Student: What surface does this minibinder cover on its target, the ribosome maturation factor RimM from Winkia?

The target sequence is: MNDNLMRVGVIGPAKGLKGGAIVDVRTDSASARFAPGTVLQIDGNDYTVRSFYRSGKRWVVTFEEITTREEIEAMRGKVVSFDVSEEELDEGEFYASELEGLPIYDPQGNKLGSISGLEFGIGQDRLKVTTETGTFLVPFVKAIVQVDLQAERVVVDAPAGLLGD

The starting binder is: QLSGNMSLEQAGEQLKRAIRARLQDRGRITTFERFEQIFARAFKAMLEFKKKNDLDPKRGLDQFVNNDKLFDKAVFKAQ

Here is the predicted structure of the unmutated complex.
Amino acid sequence: MNDNLMRVGVIGPAKGLKGGAIVDVRTDSASARFAPGTVLQIDGNDYTVRSFYRSGKRWVVTFEEITTREEIEAMRGKVVSFDVSEEELDEGEFYASELEGLPIYDPQGNKLGSISGLEFGIGQDRLKVTTETGTFLVPFVKAIVQVDLQAERVVVDAPAGLLGD
Amino acid sequence: QLSGNMSLEQAGEQLKRAIRARLQDRGRITTFERFEQIFARAFKAMLEFKKKNDLDPKRGLDQFVNNDKLFDKAVFKAQ
């Protein structure tokens, strides 16, 4: 029994000829759980989301491993699950949407501000942090930034000057 | 070092750019330390792919990063 599986949806009717299906979404966090690149399980097998988009009143999902209508029709009615340990197992890797807006604290527990954006770079990614004194770019490195998604908070141990001080 | 006008070092640097683009396209952000782990894994996979297919560095890079299944396996954690 894998008690780390969370139901996120149910496969509905096929949509189109290239393996898309309407999905009955069963999660409050659909944009995160069905984000392209997310690995989901159906009947104990892994499938990688290729696209997730709204079509009229319904959500449509496609998977990289399922490219024909016949293949996805065979899955109609099956539960789509997310292995929550996968999101926690990739130390140092996060969905950008899960970081935006999170509160930022110093190591002593004082609230400093929040993540107001992300800045992708050639050498390293940086977090845009907004505090009472301004907005600053914080290198996304383990020595400075520790993310706790379960507590929905981020600890920033900034060297002097990084946050305008 | 004019094998397709690209050295292996240059292919590695372009591989880093491809990895960052793929992570960003899939909504992922990483610490620097995690990115270096991903790069090490992906570079090794690219070299094996290049050798198996008898390709120069440029063609090895281009074909590796355009093989979505293989490249995504190297970039994202897949068992």
């Amino acid at each position: 029994m894998n008690d780390n599986l969370m139901r996120v949806g149910v496969i509905g009717p096929a949509k189109g000829l290239k393996g898309g299906a309407i999905v009955d979404v069963r999660t409050d966090s659909a944009s995160a759980r069905f984000a392209p690149g997310t690995v989901l399980q159906i009947d104990g097998n892994d499938y990688t989301v290729r696209s997730f988009y709204r079509s009229g009143k319904r959500w449509v999902v496609t998977f990289e491993e399922i490219t024909t209508r016949e293949e996805i029709e065979a899955m109609r009615g099956k539960v789509v699950s997310f292995d929550v340990s996968e999101e926690e197992l990739d130390e140092g890797e996060f969905y950008a949407s899960e970081l935006e807006g999170l509160p930022i604290y110093d190591p002593q527990g004082n609230k400093l501000g929040s993540i107001s954006g992300l800045e992708f770079g050639i050498g390293q990614d940086r977090l845009k942090v907004t505090t009472e004194t301004g907005t600053f770019l914080v290198p996304f490195v383990k020595a400075i930034v520790q993310v706790d998604l379960q507590a929905e908070r981020v600890v920033v141990d900034a060297p002097a000057g990084l946050l305008g001080d | 070092q004019l094998s397709g006008n690209m050295s292996l070092e240059q292919a590695g640097e372009q591989l880093k750019r491809a990895i960052r683009a793929r992570l960003q396209d899939r909504g992922r952000i990483t610490t620097f330390e995690r990115f270096e782990q991903i790069f090490a894994r992906a570079f090794k996979a690219m070299l094996e792919f290049k050798k198996k297919n008898d390709l120069d560095p440029k063609r090895g890079l281009d074909q590796f990063v355009n093989n979505d299944k293989l490249f995504d396996k190297a970039v994202f954690k897949a068992q």

Tutor: It covers a short strand, a neighbouring hydrophobic patch and the surrounding loops, one of them rich in acidic residues. All structures here are modelled, and the effects on binding are computed from them rather than measured. Each trial alters the parent, meaning the best binder so far. The binder has 79 residues, so higher numbers always belong to the target.

Student: What happens with R28E and E33R together?

Tutor: R28, on the binder's strand, forms a salt bridge with E93 and rests against Y95. E33, in helix 2, touches V141 and hydrogen-bonds to the K142 backbone. The variant is predicted to bind far more weakly, with no reliable placement. Both reversals may bring like charges together, but their effects can't be separated here.

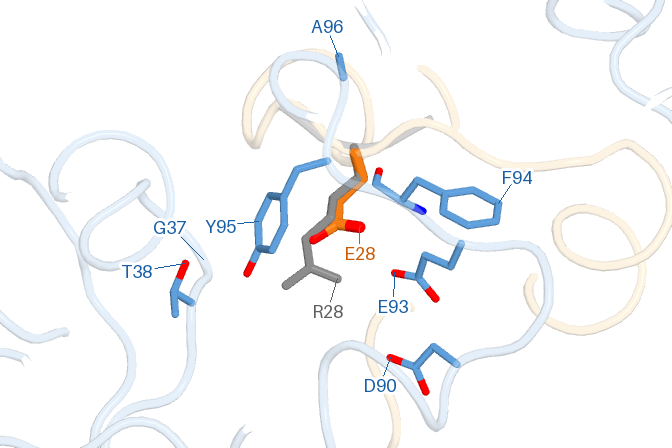
R28E is overlaid on the parent's pose near target E93 and Y95, with the old side chain gray, the new one orange and target residues blue. These views use one predicted model apiece and draw its polar contacts as dashes; the text follows the consensus of the predictions, so the two can differ.

Student: And K77R?

Tutor: K77, in the binder's tail, has no consistent partner. Predicted binding is essentially unchanged. Arginine only grazes D90, while binder T31 loses its packing against G92.

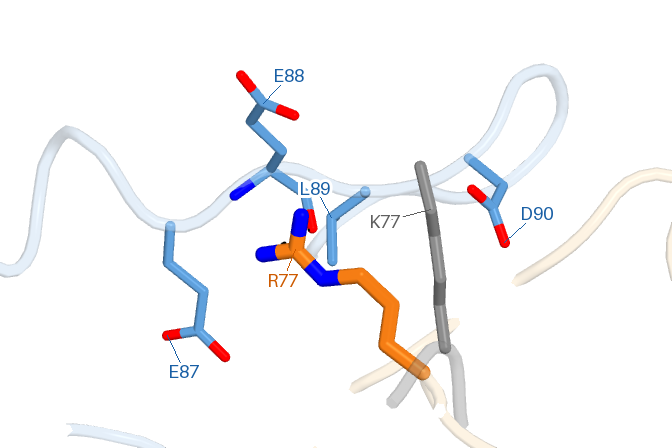
K77R is shown near target E88 and D90.

Student: What does I29L do?

Tutor: I29 pairs its strand backbone with F94 and nestles among F94, L118, F120, D125 and F140. With leucine, the design is predicted to bind more weakly, and its pose is uncertain. The two residues are isomers, so shape probably matters in this patch.

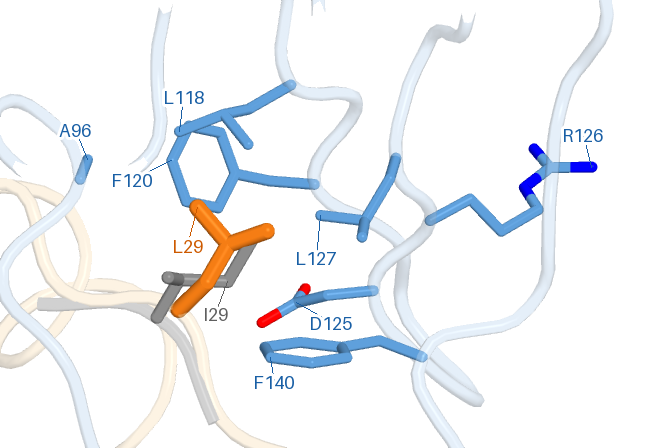
I29L is overlaid near target L118, F120 and F140.

Student: How about R34D?

Tutor: R34, in helix 2, forms salt bridges with D90 and E93 and lies against G92. This variant is predicted to bind much more weakly. No dependable pose emerges, but the acidic loop plausibly repels aspartate.

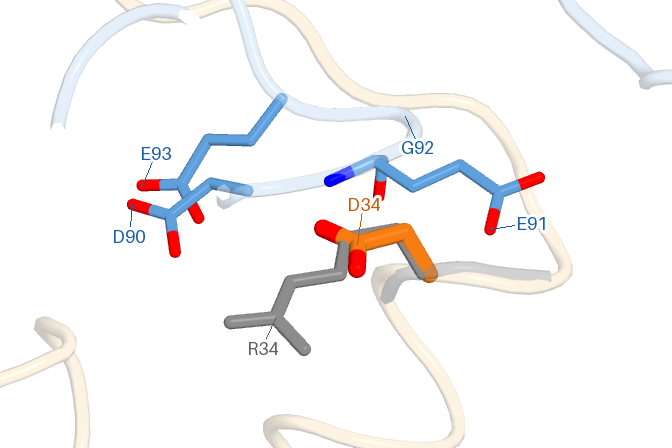
R34D is overlaid beside target D90, G92 and E93.

Student: And I38R, further along that helix?

Tutor: I38 just brushes E93. The arginine version is predicted to bind more weakly. It can't be placed with confidence, so the contacts leave this unexplained.

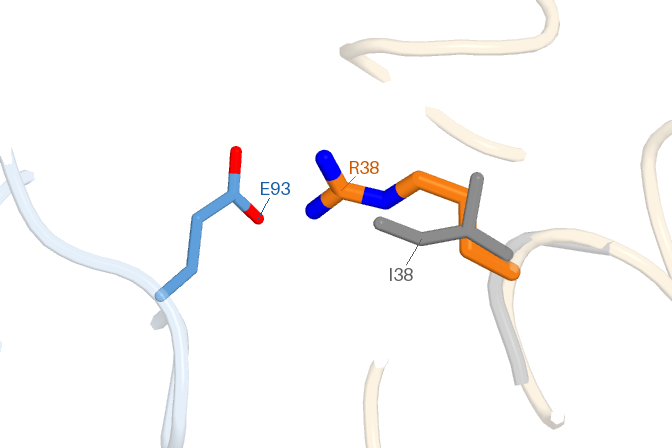
I38R is overlaid near target E93.

Student: What about T31V?

Tutor: T31, just past the binder's strand, shares a backbone hydrogen bond with G92 and touches F140. Binding is predicted to stay about the same. Valine keeps those contacts and reaches V141 and K142, but binder R28 loses its bridge to E93, perhaps cancelling any gain.

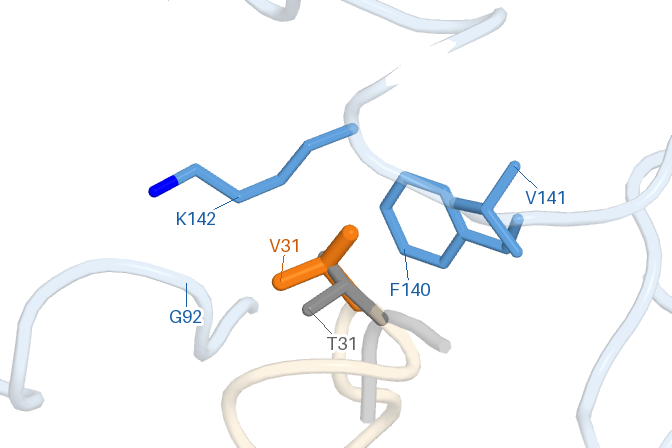
T31V is shown with target G92, F140, V141 and K142.

Student: What comes of D72G?

Tutor: D72, in helix 4, makes no lasting target contact. The prediction hardly moves. Glycine makes none either, which probably explains why.

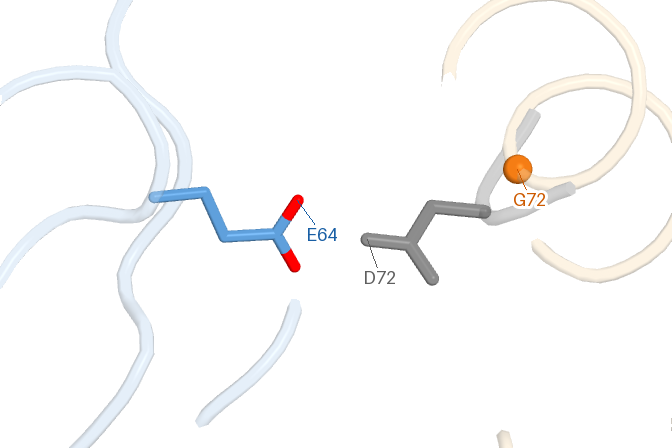
D72G is shown with target E64.

Student: And R34L with K77V?

Tutor: The parent is still the starting design, with R34 bridging to D90 and E93, and K77 unpartnered. The double variant is predicted to bind more weakly and lacks a trustworthy pose. Leucine may suit the acidic loop poorly, though neither replacement is isolated.

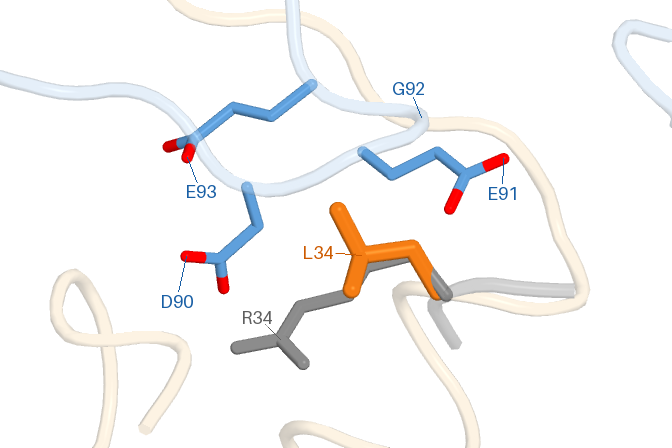
R34L is shown beside target D90, G92 and E93.

Student: What about R34A alone?

Tutor: It removes the same bridges to D90 and E93. This design is predicted to bind more tightly and becomes the parent. Alanine touches only G92. Given the aspartate and leucine variants, a small, uncharged side chain seems to fit best against this loop. Exposed salt bridges can be worth little, because forming them costs hydration and flexibility.

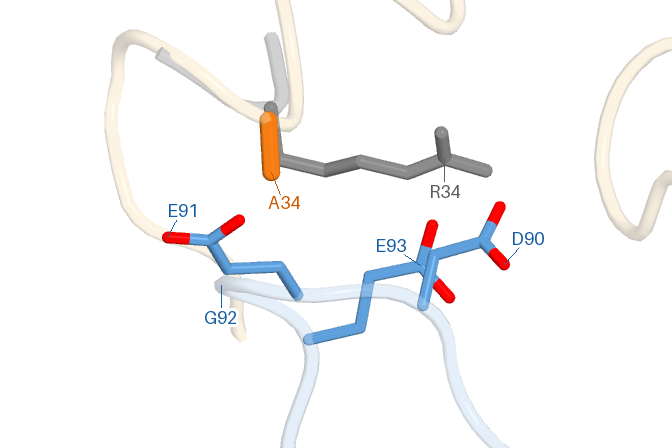
R34A is shown beside target D90, G92 and E93.

Student: What does F32E do?

Tutor: F32 begins helix 2, making a backbone hydrogen bond with F140. Predicted binding is comparable, so the parent stays. Glutamate keeps that bond, suggesting the ring contributes little.

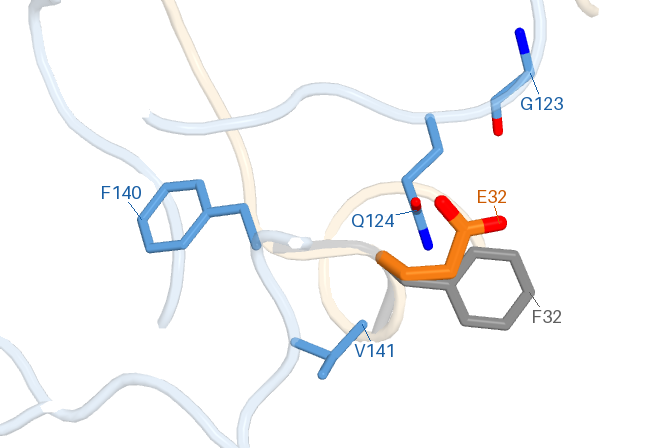
F32E is shown near target Q124, F140 and V141.

Student: And F76L with K77R?

Tutor: F76, in helix 4, has no regular partner, while K77 in this parent bridges to D90. The result is predicted to bind more tightly, and both replacements carry forward. L76 rests against E87, R77 pairs with E88 and D90, and binder R28 gains a hydrogen bond to the E88 backbone. A broader hold on the acidic loop probably helps. K77R was neutral in an earlier parent, but F76L is never tried alone, so the credit goes to the pair.

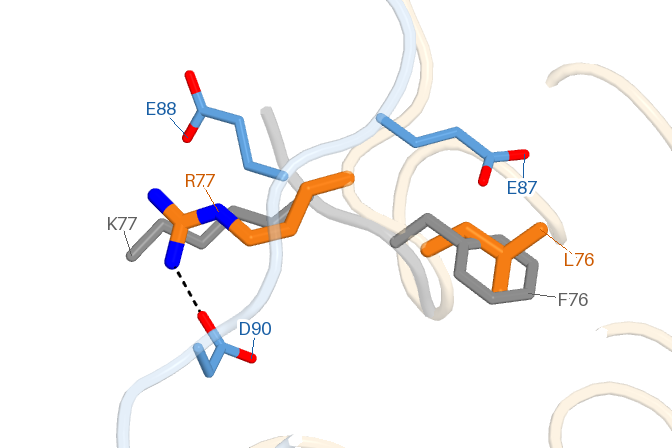
F76L and K77R are shown with target E87, E88 and D90.

Student: How does R20K fare?

Tutor: R20, in helix 1, bridges to D125 and hydrogen-bonds to the backbones of G121, I122 and G123. No real change in binding is predicted, and arginine stays. Lysine keeps the bridge and the G121 bond, which may be enough.

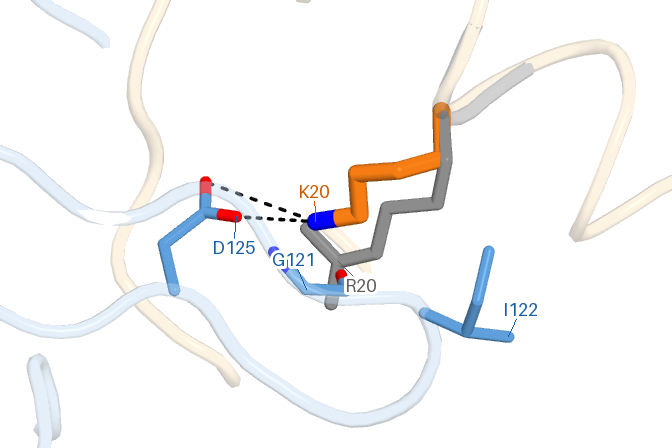
R20K is shown with target G121, I122 and D125.

Student: And R20E with I29M?

Tutor: R20 holds that same loop, and I29 occupies the hydrophobic patch. Together they give a design predicted to bind more weakly. E20 sits close to the like-charged D125. M29 keeps the backbone pairing but trades packing against F94 for A96 and L99, while binder F35 picks up I122 and G123. Repulsion, altered fit or both could be responsible.

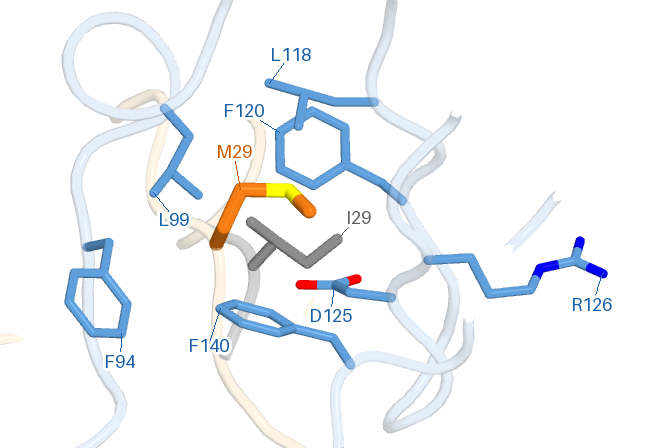
I29M is shown among target F94, L99, L118, F120 and F140.

Student: What about E33R by itself?

Tutor: Binder E33 starts out against V141 and K142. With arginine there, the design is predicted to bind far more weakly. The new residue finds no stable contact, probably because it loses the backbone hydrogen bond and faces the positive K142.

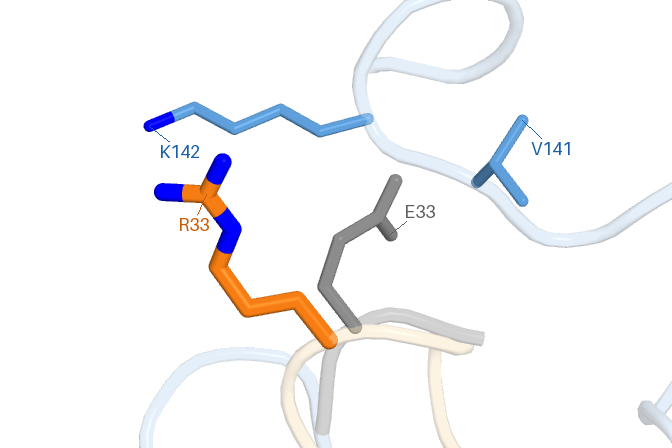
E33R is shown near target V141 and K142.

Student: And L76E?

Tutor: L76 leans on E87. This variant is predicted to bind much more weakly. Glutamate has no steady partner, binder R28 loses its links to E87 and E88, and R77 switches from E88 to E87. Extra negative charge seems to disrupt the network along the acidic loop.

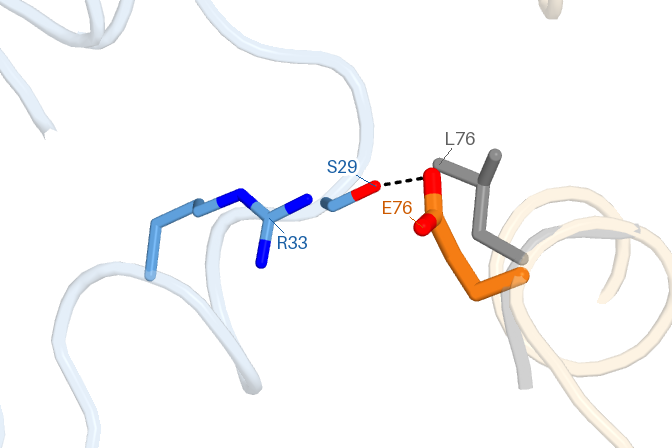
L76E is shown with target S29 and R33.

Student: What happens with R28W?

Tutor: R28 now bridges to E87 and E93, bonds to the E88 backbone and lies against L89 and Y95. The tryptophan design is predicted to bind more weakly. It retains the packing and hydrogen-bonds to E87, but cannot form salt bridges. Binder R41 and R77 also lose their bridges to D90, and R77 trades its E88 bridge for E93. Packing apparently can't substitute for charge here.

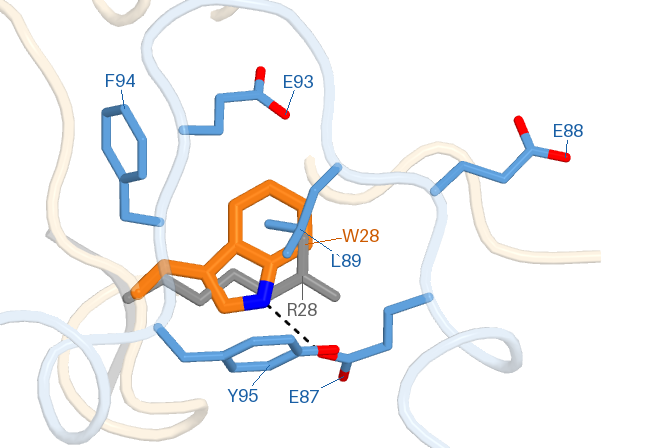
R28W is shown among target E87, L89, E93 and Y95.

Student: And Q24R with R28Q?

Tutor: Q24, in helix 1, touches F120, and R28 has those same acidic partners. The combination is predicted to bind far more weakly. Neither new residue holds a contact, the binder shifts, and its R20, R41 and R77 each lose an interaction. Losing the charge at 28 plausibly contributes, but Q24R may too.

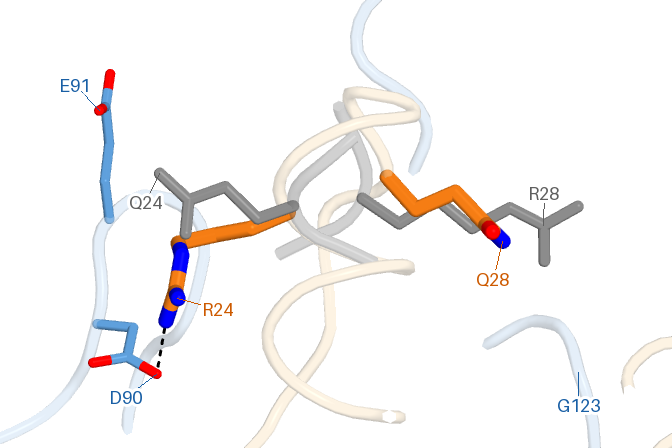
Q24R and R28Q are shown with target D90, E91 and G123.

Student: What does F32D do?

Tutor: F32 offers only its backbone bond to F140. The aspartate design is predicted to bind more tightly and becomes the parent. D32 keeps that bond, hydrogen-bonds to Q124 and sits against Q124 and V141. Since glutamate made no difference in an earlier parent, the shorter side chain may position its carboxylate better.

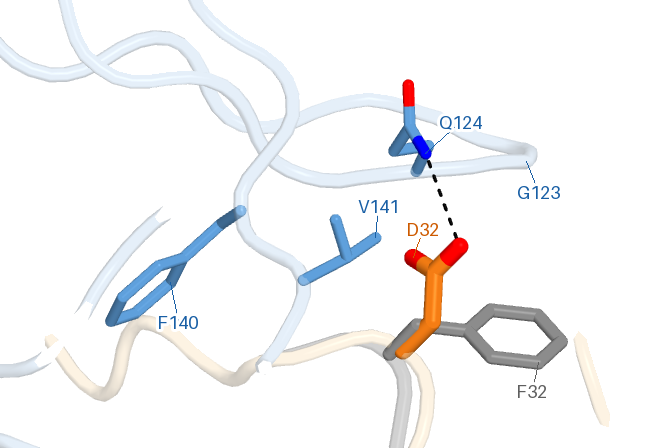
F32D is shown with target Q124, F140 and V141.

Student: Which design is best overall?

Tutor: This last one, carrying F32D, R34A, F76L and K77R. It is predicted to bind far more tightly than the start, with a confidently modelled interface.

Its sequence is: QLSGNMSLEQAGEQLKRAIRARLQDRGRITTDEAFEQIFARAFKAMLEFKKKNDLDPKRGLDQFVNNDKLFDKAVLRAQ

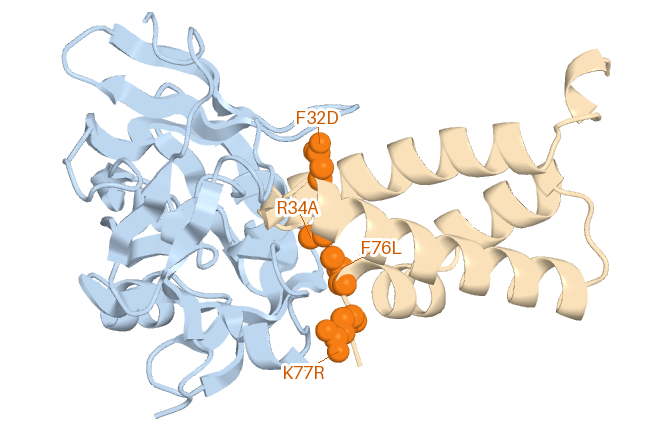
The final complex shows the target in pale blue and the binder in pale orange, with side chains that differ from the start as orange spheres.

Student: So what does this target want from a binder?

Tutor: The predictions favor a framework of backbone hydrogen bonds, from binder positions 27, 29, 31 and 32 to target A96, F94, G92 and F140, with isoleucine at 29 filling the hydrophobic patch. Position 31 accepts threonine or valine.

Around that core, they favor charges matched to their local partners. Arginine or lysine at 20 meets D125, while R28 and R77 engage the acidic loop, with L76 alongside. Helix 2 does best with aspartate at 32 for Q124, glutamate at 33 for K142, and a small alanine at 34 against G92.

The predictions argue against acidic residues at 34 or 76, arginine at 33 or 38, leucine at 29, and giving up the arginine at 28. Position 34 adds a caution: a salt bridge in a model isn't always worth keeping.